Editing a minibinder against a Roseimaritima methyltransferase

The target is a methyltransferase from Roseimaritima.

Target sequence: MPRIALQSIELPRHLTDRPIPGPIQQLLDESLRRTVAFHDRRESTDAEHFVASDHPLVYRTLDWIAETRLATGNRFIEWGCGFAVNACAAASLGWDVLAVEVEPKVVAEAAKMIAMWQQPVELLQGNFLPPNAERFSEDPYLPSLGHSAESIYAKLDMQIDDFDIIFAYPWPGEHRFIDELFAVTAAPGALLVTFLGPNEITVQQKMGRAFKR

Starting binder: MELTKEQEIEILQKLIKKVIKIADEYSKKYVEAEENGEDGDEYEKIYDEAVDDVEDLQVALQSVAPEARR

Modelled complex:
Amino acid sequence: MPRIALQSIELPRHLTDRPIPGPIQQLLDESLRRTVAFHDRRESTDAEHFVASDHPLVYRTLDWIAETRLATGNRFIEWGCGFAVNACAAASLGWDVLAVEVEPKVVAEAAKMIAMWQQPVELLQGNFLPPNAERFSEDPYLPSLGHSAESIYAKLDMQIDDFDIIFAYPWPGEHRFIDELFAVTAAPGALLVTFLGPNEITVQQKMGRAFKR
Amino acid sequence: MELTKEQEIEILQKLIKKVIKIADEYSKKYVEAEENGEDGDEYEKIYDEAVDDVEDLQVALQSVAPEARR
């Protein structure tokens, strides 16, 4: 009996065997260098360790999704793109990519990564939440609800249900909020790819109307 | 008449999209029945079968799609 019409997609056990192409490895290496430069050097050891563990897993997951044609269409959005590393990787896999980030200094770094990458990535500064997104959370103090930036969807004349693949790396404590937002607003067949931390990535597909019991 | 790999992929993708629409329709019928205090068991069964069919079609697509793209 479904309580939420999301279905988890089981990832293959051999994701770690998928090769990282040279251009993607160069993207990952440059991202690490820029992340260290962006943060204090004492923190760079923690950031270096974290970044090296995260991006290859995301790429391998996206590559598998592309290879198996799991997505029902070509429209990819990254909710909170950071330096747009995952967005650049997704563009190399053939999707039409939109990267969204609210923080101006981070958007500036994402623009530099995208310019270097030579694959088309659309970058927008703005809020990936739709209007009244607080309705998807029991906690009114979630970090993502604290941004005053305007929602991107009216500006684009689009809705969340126009996207086929959504990638998110939720803030701590926001995983359920992102799941609920996706479950209610996404199109049937859309994929939510969520990176949760080292060695934790999930793929969910919306198979119908969300229902909470 | 035999189908090309690209034609097989196109047919499978179209079937998957159609079955997802069936799953969506019957999840809505299930939700409406539950909200009205009615028995939704038949709707849930059809939904579950649609989900299983999508999974089977995706497995079939996974065996064909890599060969057409490589």

All structures and binding outcomes here are computed predictions, not measurements.

Q: Binder Q58 touches target L70 and hydrogen-bonds to Q205, while binder P66 rests on target E67. In what direction, if any, would Q58R+P66A move predicted binding?

A: Upward, and both edits are kept. R58 retains the old contacts and adds target I9 and a hydrogen bond to Q7, while A66 only grazes E67. Arginine's reach may help, but this step cannot separate the edits.

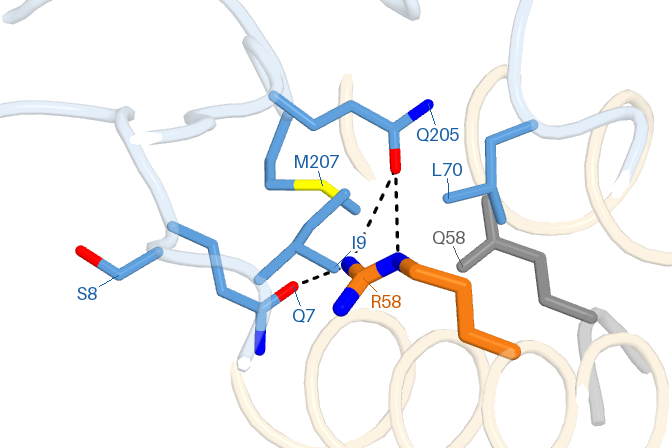
Q58R near target Q7, I9, L70 and Q205, with the old side chain gray, the new one orange and target residues blue. Throughout, dashed lines are the polar contacts of just the one model drawn; the text counts only contacts that most of the models share.

Q: Binder Q62 lies against target W64 and T68. Could Q62I give a tighter modelled hold?

A: Yes, a tighter hold, so it carries forward. I62 meets the same residues, and its hydrocarbon side chain probably suits the tryptophan ring and threonine methyl better.

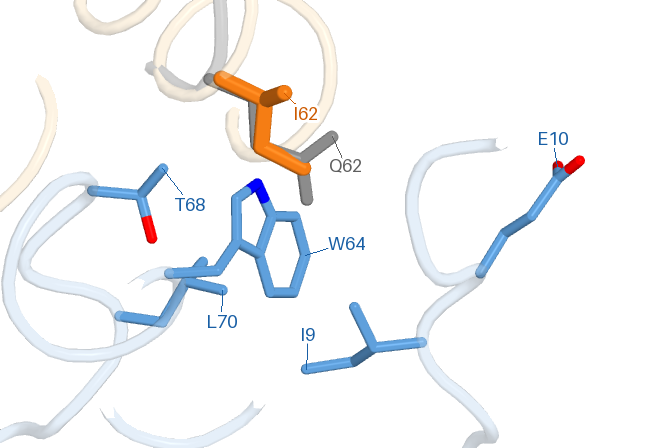
Q62I beside target W64, T68 and L70.

Q: Binder Q13 hydrogen-bonds to the backbone of target R69, and binder A65 touches target T68. Should Q13E+A65K be avoided?

A: Yes, predicted binding drops sharply. E13 trades its hydrogen bond for a salt bridge with target R69. K65 bonds to the backbone of target E67 but brings positive charge near that same arginine. Either the trade or the repulsion could be responsible.

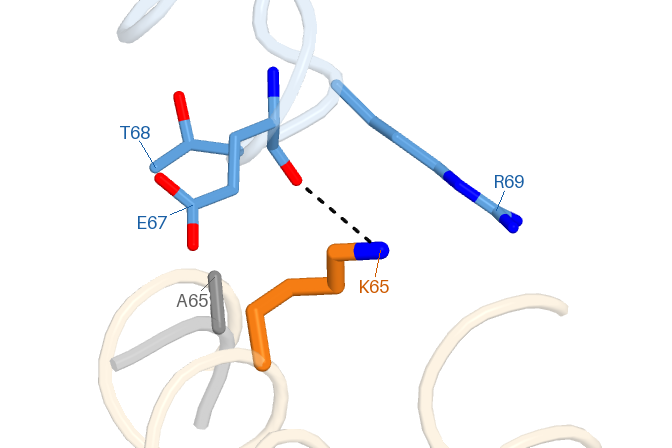
A65K near target E67, T68 and R69.

Q: Binder E44 has no lasting target contact, and binder E55 hydrogen-bonds to target Q7. Could you say whether E44K+E55W is favourable for predicted binding?

A: It is strongly unfavourable. W55 merely brushes target Q7 and S8, the binder shifts, and contacts with target R209 disappear. Replacing a polar partner with a bulky ring may be the cause, though E44K could contribute.

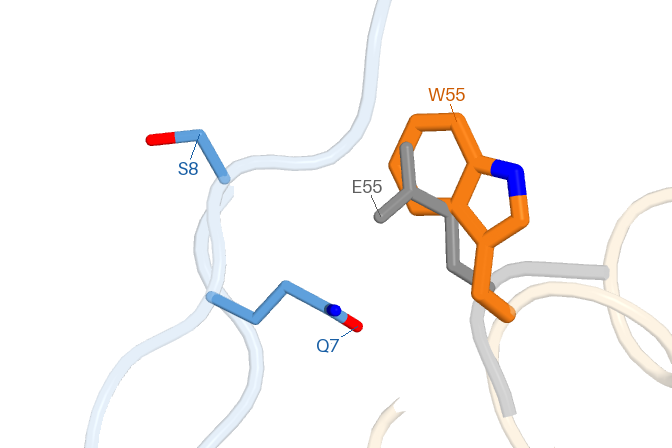
E55W beside target Q7 and S8.

Q: Binder I9 touches target R69, and binder V31 touches target R209 and F211. Which way does computed affinity move with I9M+V31I?

A: Upward, and both join the best design so far. M9 additionally reaches target T68, while I31 keeps the same partners. Fuller packing at either site may outweigh a salt bridge lost between binder E35 and target R209.

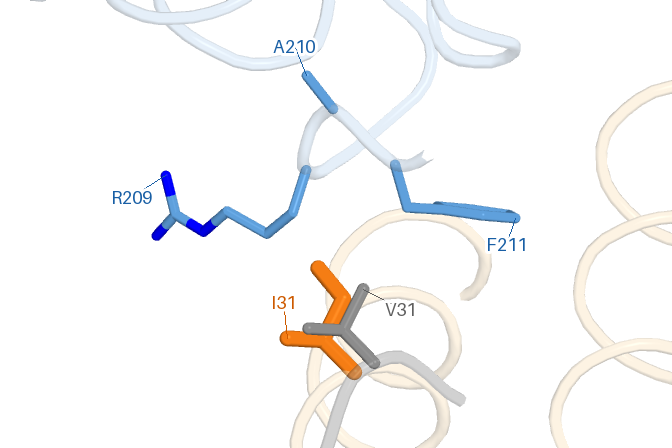
V31I beside target R209, A210 and F211.

Q: Binder K17 lies against target T72 and hydrogen-bonds to its backbone, while binder A65 sits on target T68. Is the modelled interaction likely to be reinforced by K17F+A65L?

A: No, it is likely undermined. F17 covers target L70, A71 and T72 without the hydrogen bond, and L65 touches E67 and T68. Binder L61 and I62 lose contact with T68, suggesting that added bulk disturbs the existing fit.

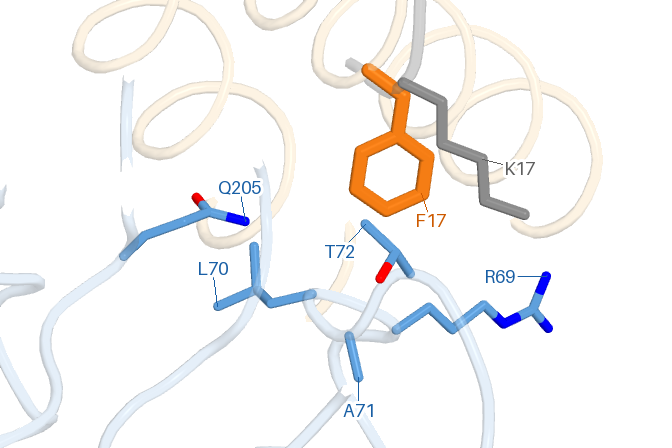
K17F near target L70, A71 and T72.

Q: Binder I31 contacts target R209 and F211, and binder L61 contacts target T68. In what direction, if any, would I31R+L61F move predicted binding?

A: Far downward. The binder cannot be placed reliably, so there are no new contacts to read. Arginine might repel target R209, or phenylalanine might crowd T68.

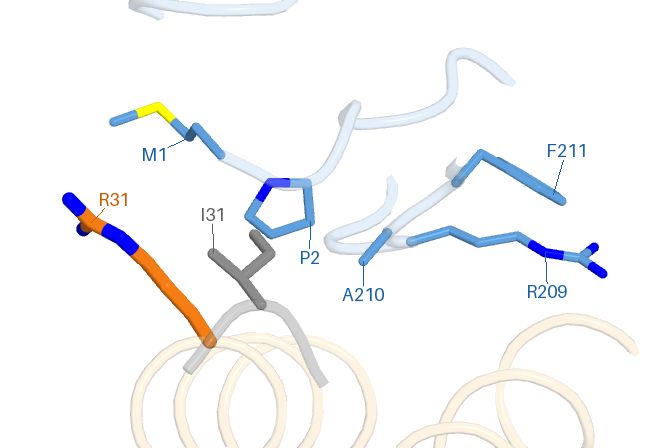
I31R near target R209, A210 and F211.

Q: Binder E6 forms a salt bridge with target R69. The binder's own R69 pairs with target E67 and lies near the positive target R18. Could E6D+R69I tighten the modelled hold?

A: No, the hold stays similar, and neither edit is kept. D6 preserves its bridge, while I69 makes no lasting contact. Losing an attraction and a repulsion together may roughly cancel out.

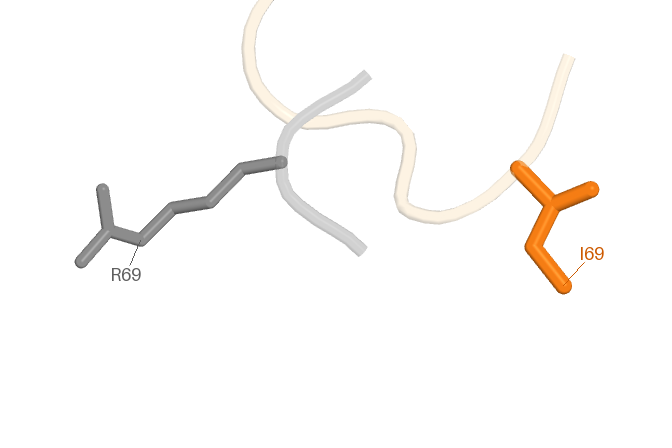
Binder R69I, with the old binder laid onto the new pose and no target residue close enough to draw.

Q: Binder E6 therefore still pairs with target R69. Should E6D alone be avoided?

A: Not necessarily; it is predicted to be neutral, and E6 stays. The shorter aspartate still makes the salt bridge, so either acid seems to serve.

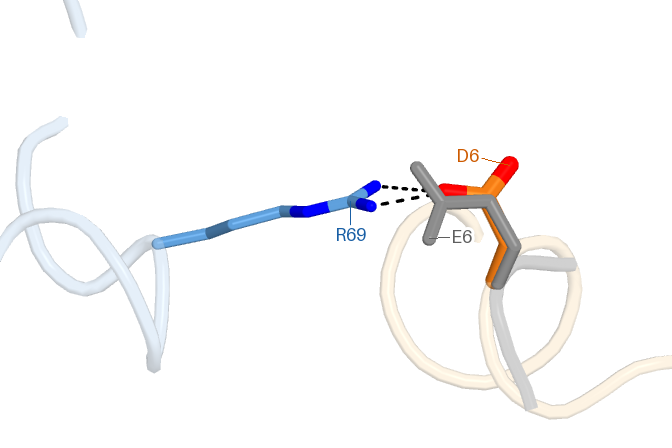
E6D beside target R69.

Q: Binder Q13 now hydrogen-bonds to the backbone of target R69 and A71, and binder I20 nestles against target P188, G189 and Q205. Is Q13K+I20Q a favourable change for predicted binding?

A: No, it is very unfavourable, and no dependable bound arrangement emerges. Lysine may disrupt the backbone bonds while adding charge near target R69, or glutamine may be too polar for the patch around P188.

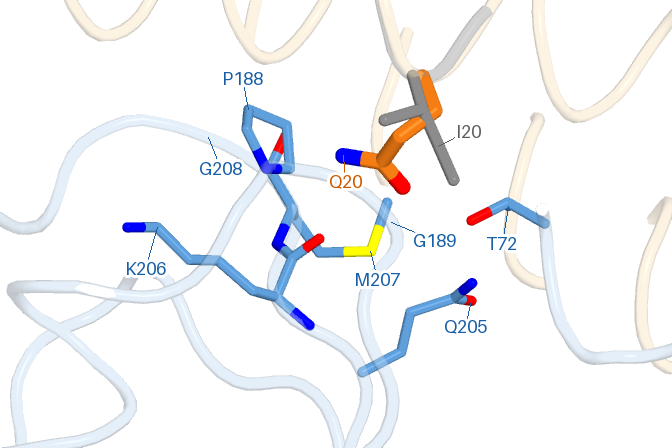
I20Q near target P188, G189 and Q205, with the variant laid onto the earlier design's pose.

Q: Binder E10 only skims target R69. Which way does computed affinity move with E10R?

A: It stays about where it is, and E10 remains. R10 puts like charge near target R69 at no evident cost, perhaps because a peripheral side chain can turn toward water.

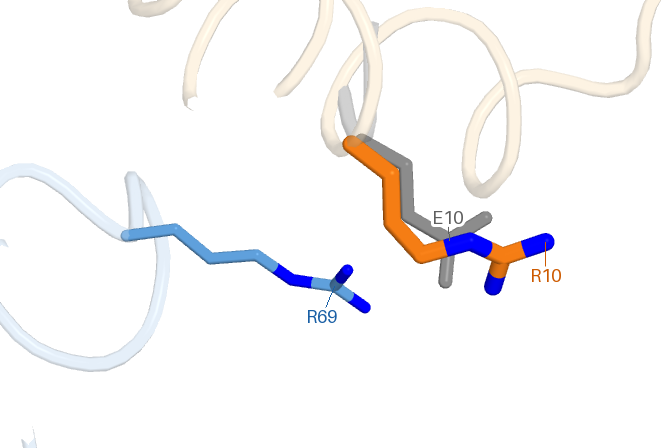
E10R beside target R69.

Q: In the best design so far, binder E44 forms a salt bridge with target R213. Is the modelled interaction likely to be reinforced by E44R?

A: No, it is likely left as is, and the edit is set aside. R44 gives up R213 and leans on target F211, possibly an even exchange.

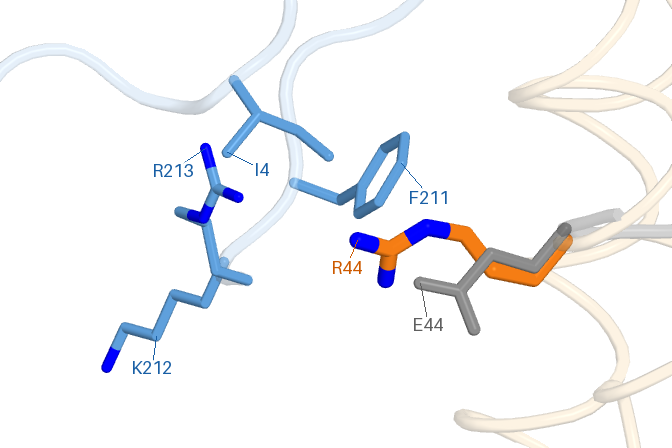
E44R near target F211 and R213.

Q: Binder K17 still touches target T72 and bonds to its backbone. In what direction, if any, would K17V move predicted binding?

A: In no clear direction, so K17 stays. V17 touches T72 without the hydrogen bond. That bond thus looks dispensable, and its loss alone is unlikely to explain the K17F+A65L result.

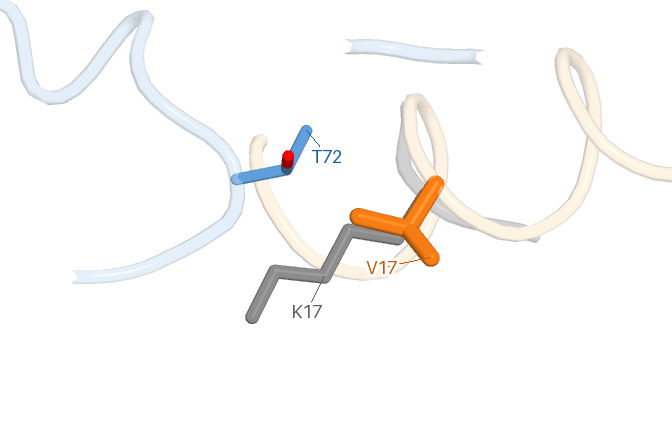
K17V beside target T72.

Q: Binder R58 hydrogen-bonds to target Q7 and Q205 and lies against target I9 and L70, while binder A65 touches target T68. Could R58Q+A65L give a tighter modelled hold?

A: No, a much looser one. Q58 keeps target I9 and Q205 but loses Q7 and L70. L65 adds target E67, and binder I62 loses T68, as in the earlier step containing A65L. Both edits may do harm.

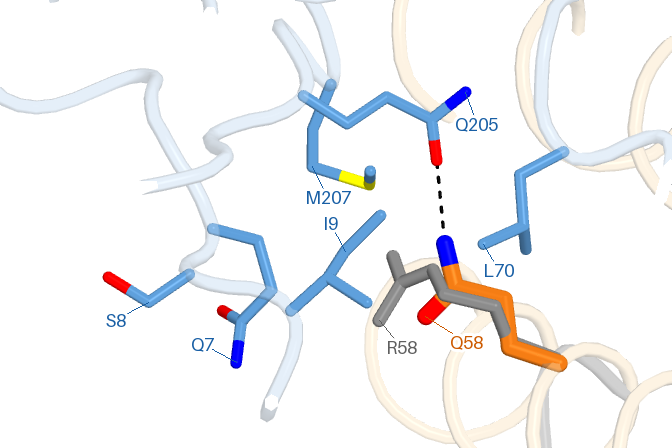
R58Q near target Q7, I9, L70 and Q205.

Q: Binder R58 thus continues to link target Q7 and Q205. Should R58L alone be avoided?

A: Yes, predicted binding falls steeply, leaving the binder's placement uncertain. Leucine is shorter and its side chain cannot hydrogen-bond, which suggests that this site needs both arginine's reach and its polar tip.

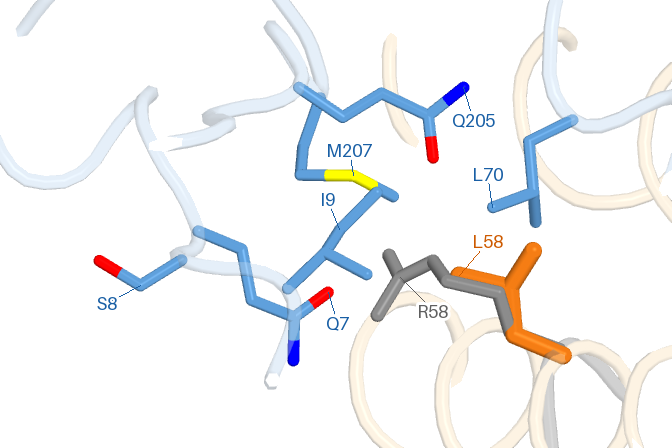
R58L near target Q7, I9, L70 and Q205, with the variant laid onto the earlier design's pose.

The best design overall carries I9M+V31I+Q58R+Q62I+P66A and is predicted to bind far better than the starting binder.

Final binder: MELTKEQEMEILQKLIKKVIKIADEYSKKYIEAEENGEDGDEYEKIYDEAVDDVEDLRVALISVAAEARR

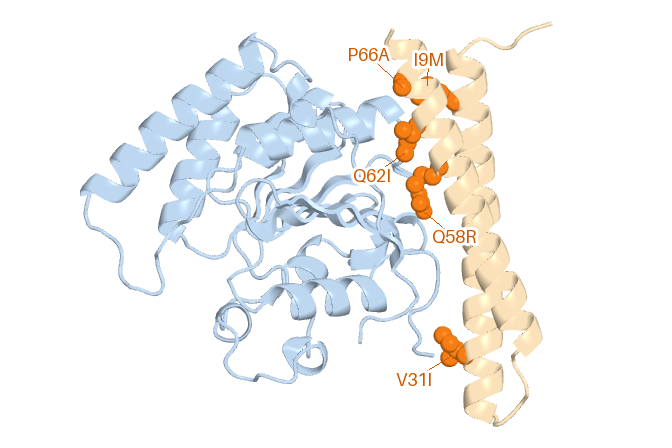
The final complex, with the target pale blue, the binder pale orange and side chains that differ from the start as orange spheres.

On the binder's second helix, the predictions favour arginine at 58, reaching target Q7 and Q205, and hydrophobic isoleucine at 62, against target W64 and T68. Single edits support both choices. Paired edits suggest, less firmly, keeping a small residue at binder position 65, leucine at 61 and a polar partner for target Q7 at 55.

On the first helix, also judging from paired edits, they favour nonpolar side chains at 9 against target T68 and R69, at 20 against P188 and G189, and at 31 against R209 and F211. Glutamine at 13 supplies hydrogen bonds to the target backbone. Binder positions 6, 10, 17, 44 and 69 each tolerate a substitution without predicted gain.

The predictions argue most directly against replacing binder R58 with a shorter, nonpolar residue. They also counsel caution over charge at binder positions 13, 31 and 65, polarity at 20, and extra bulk at 55, 61 and 65.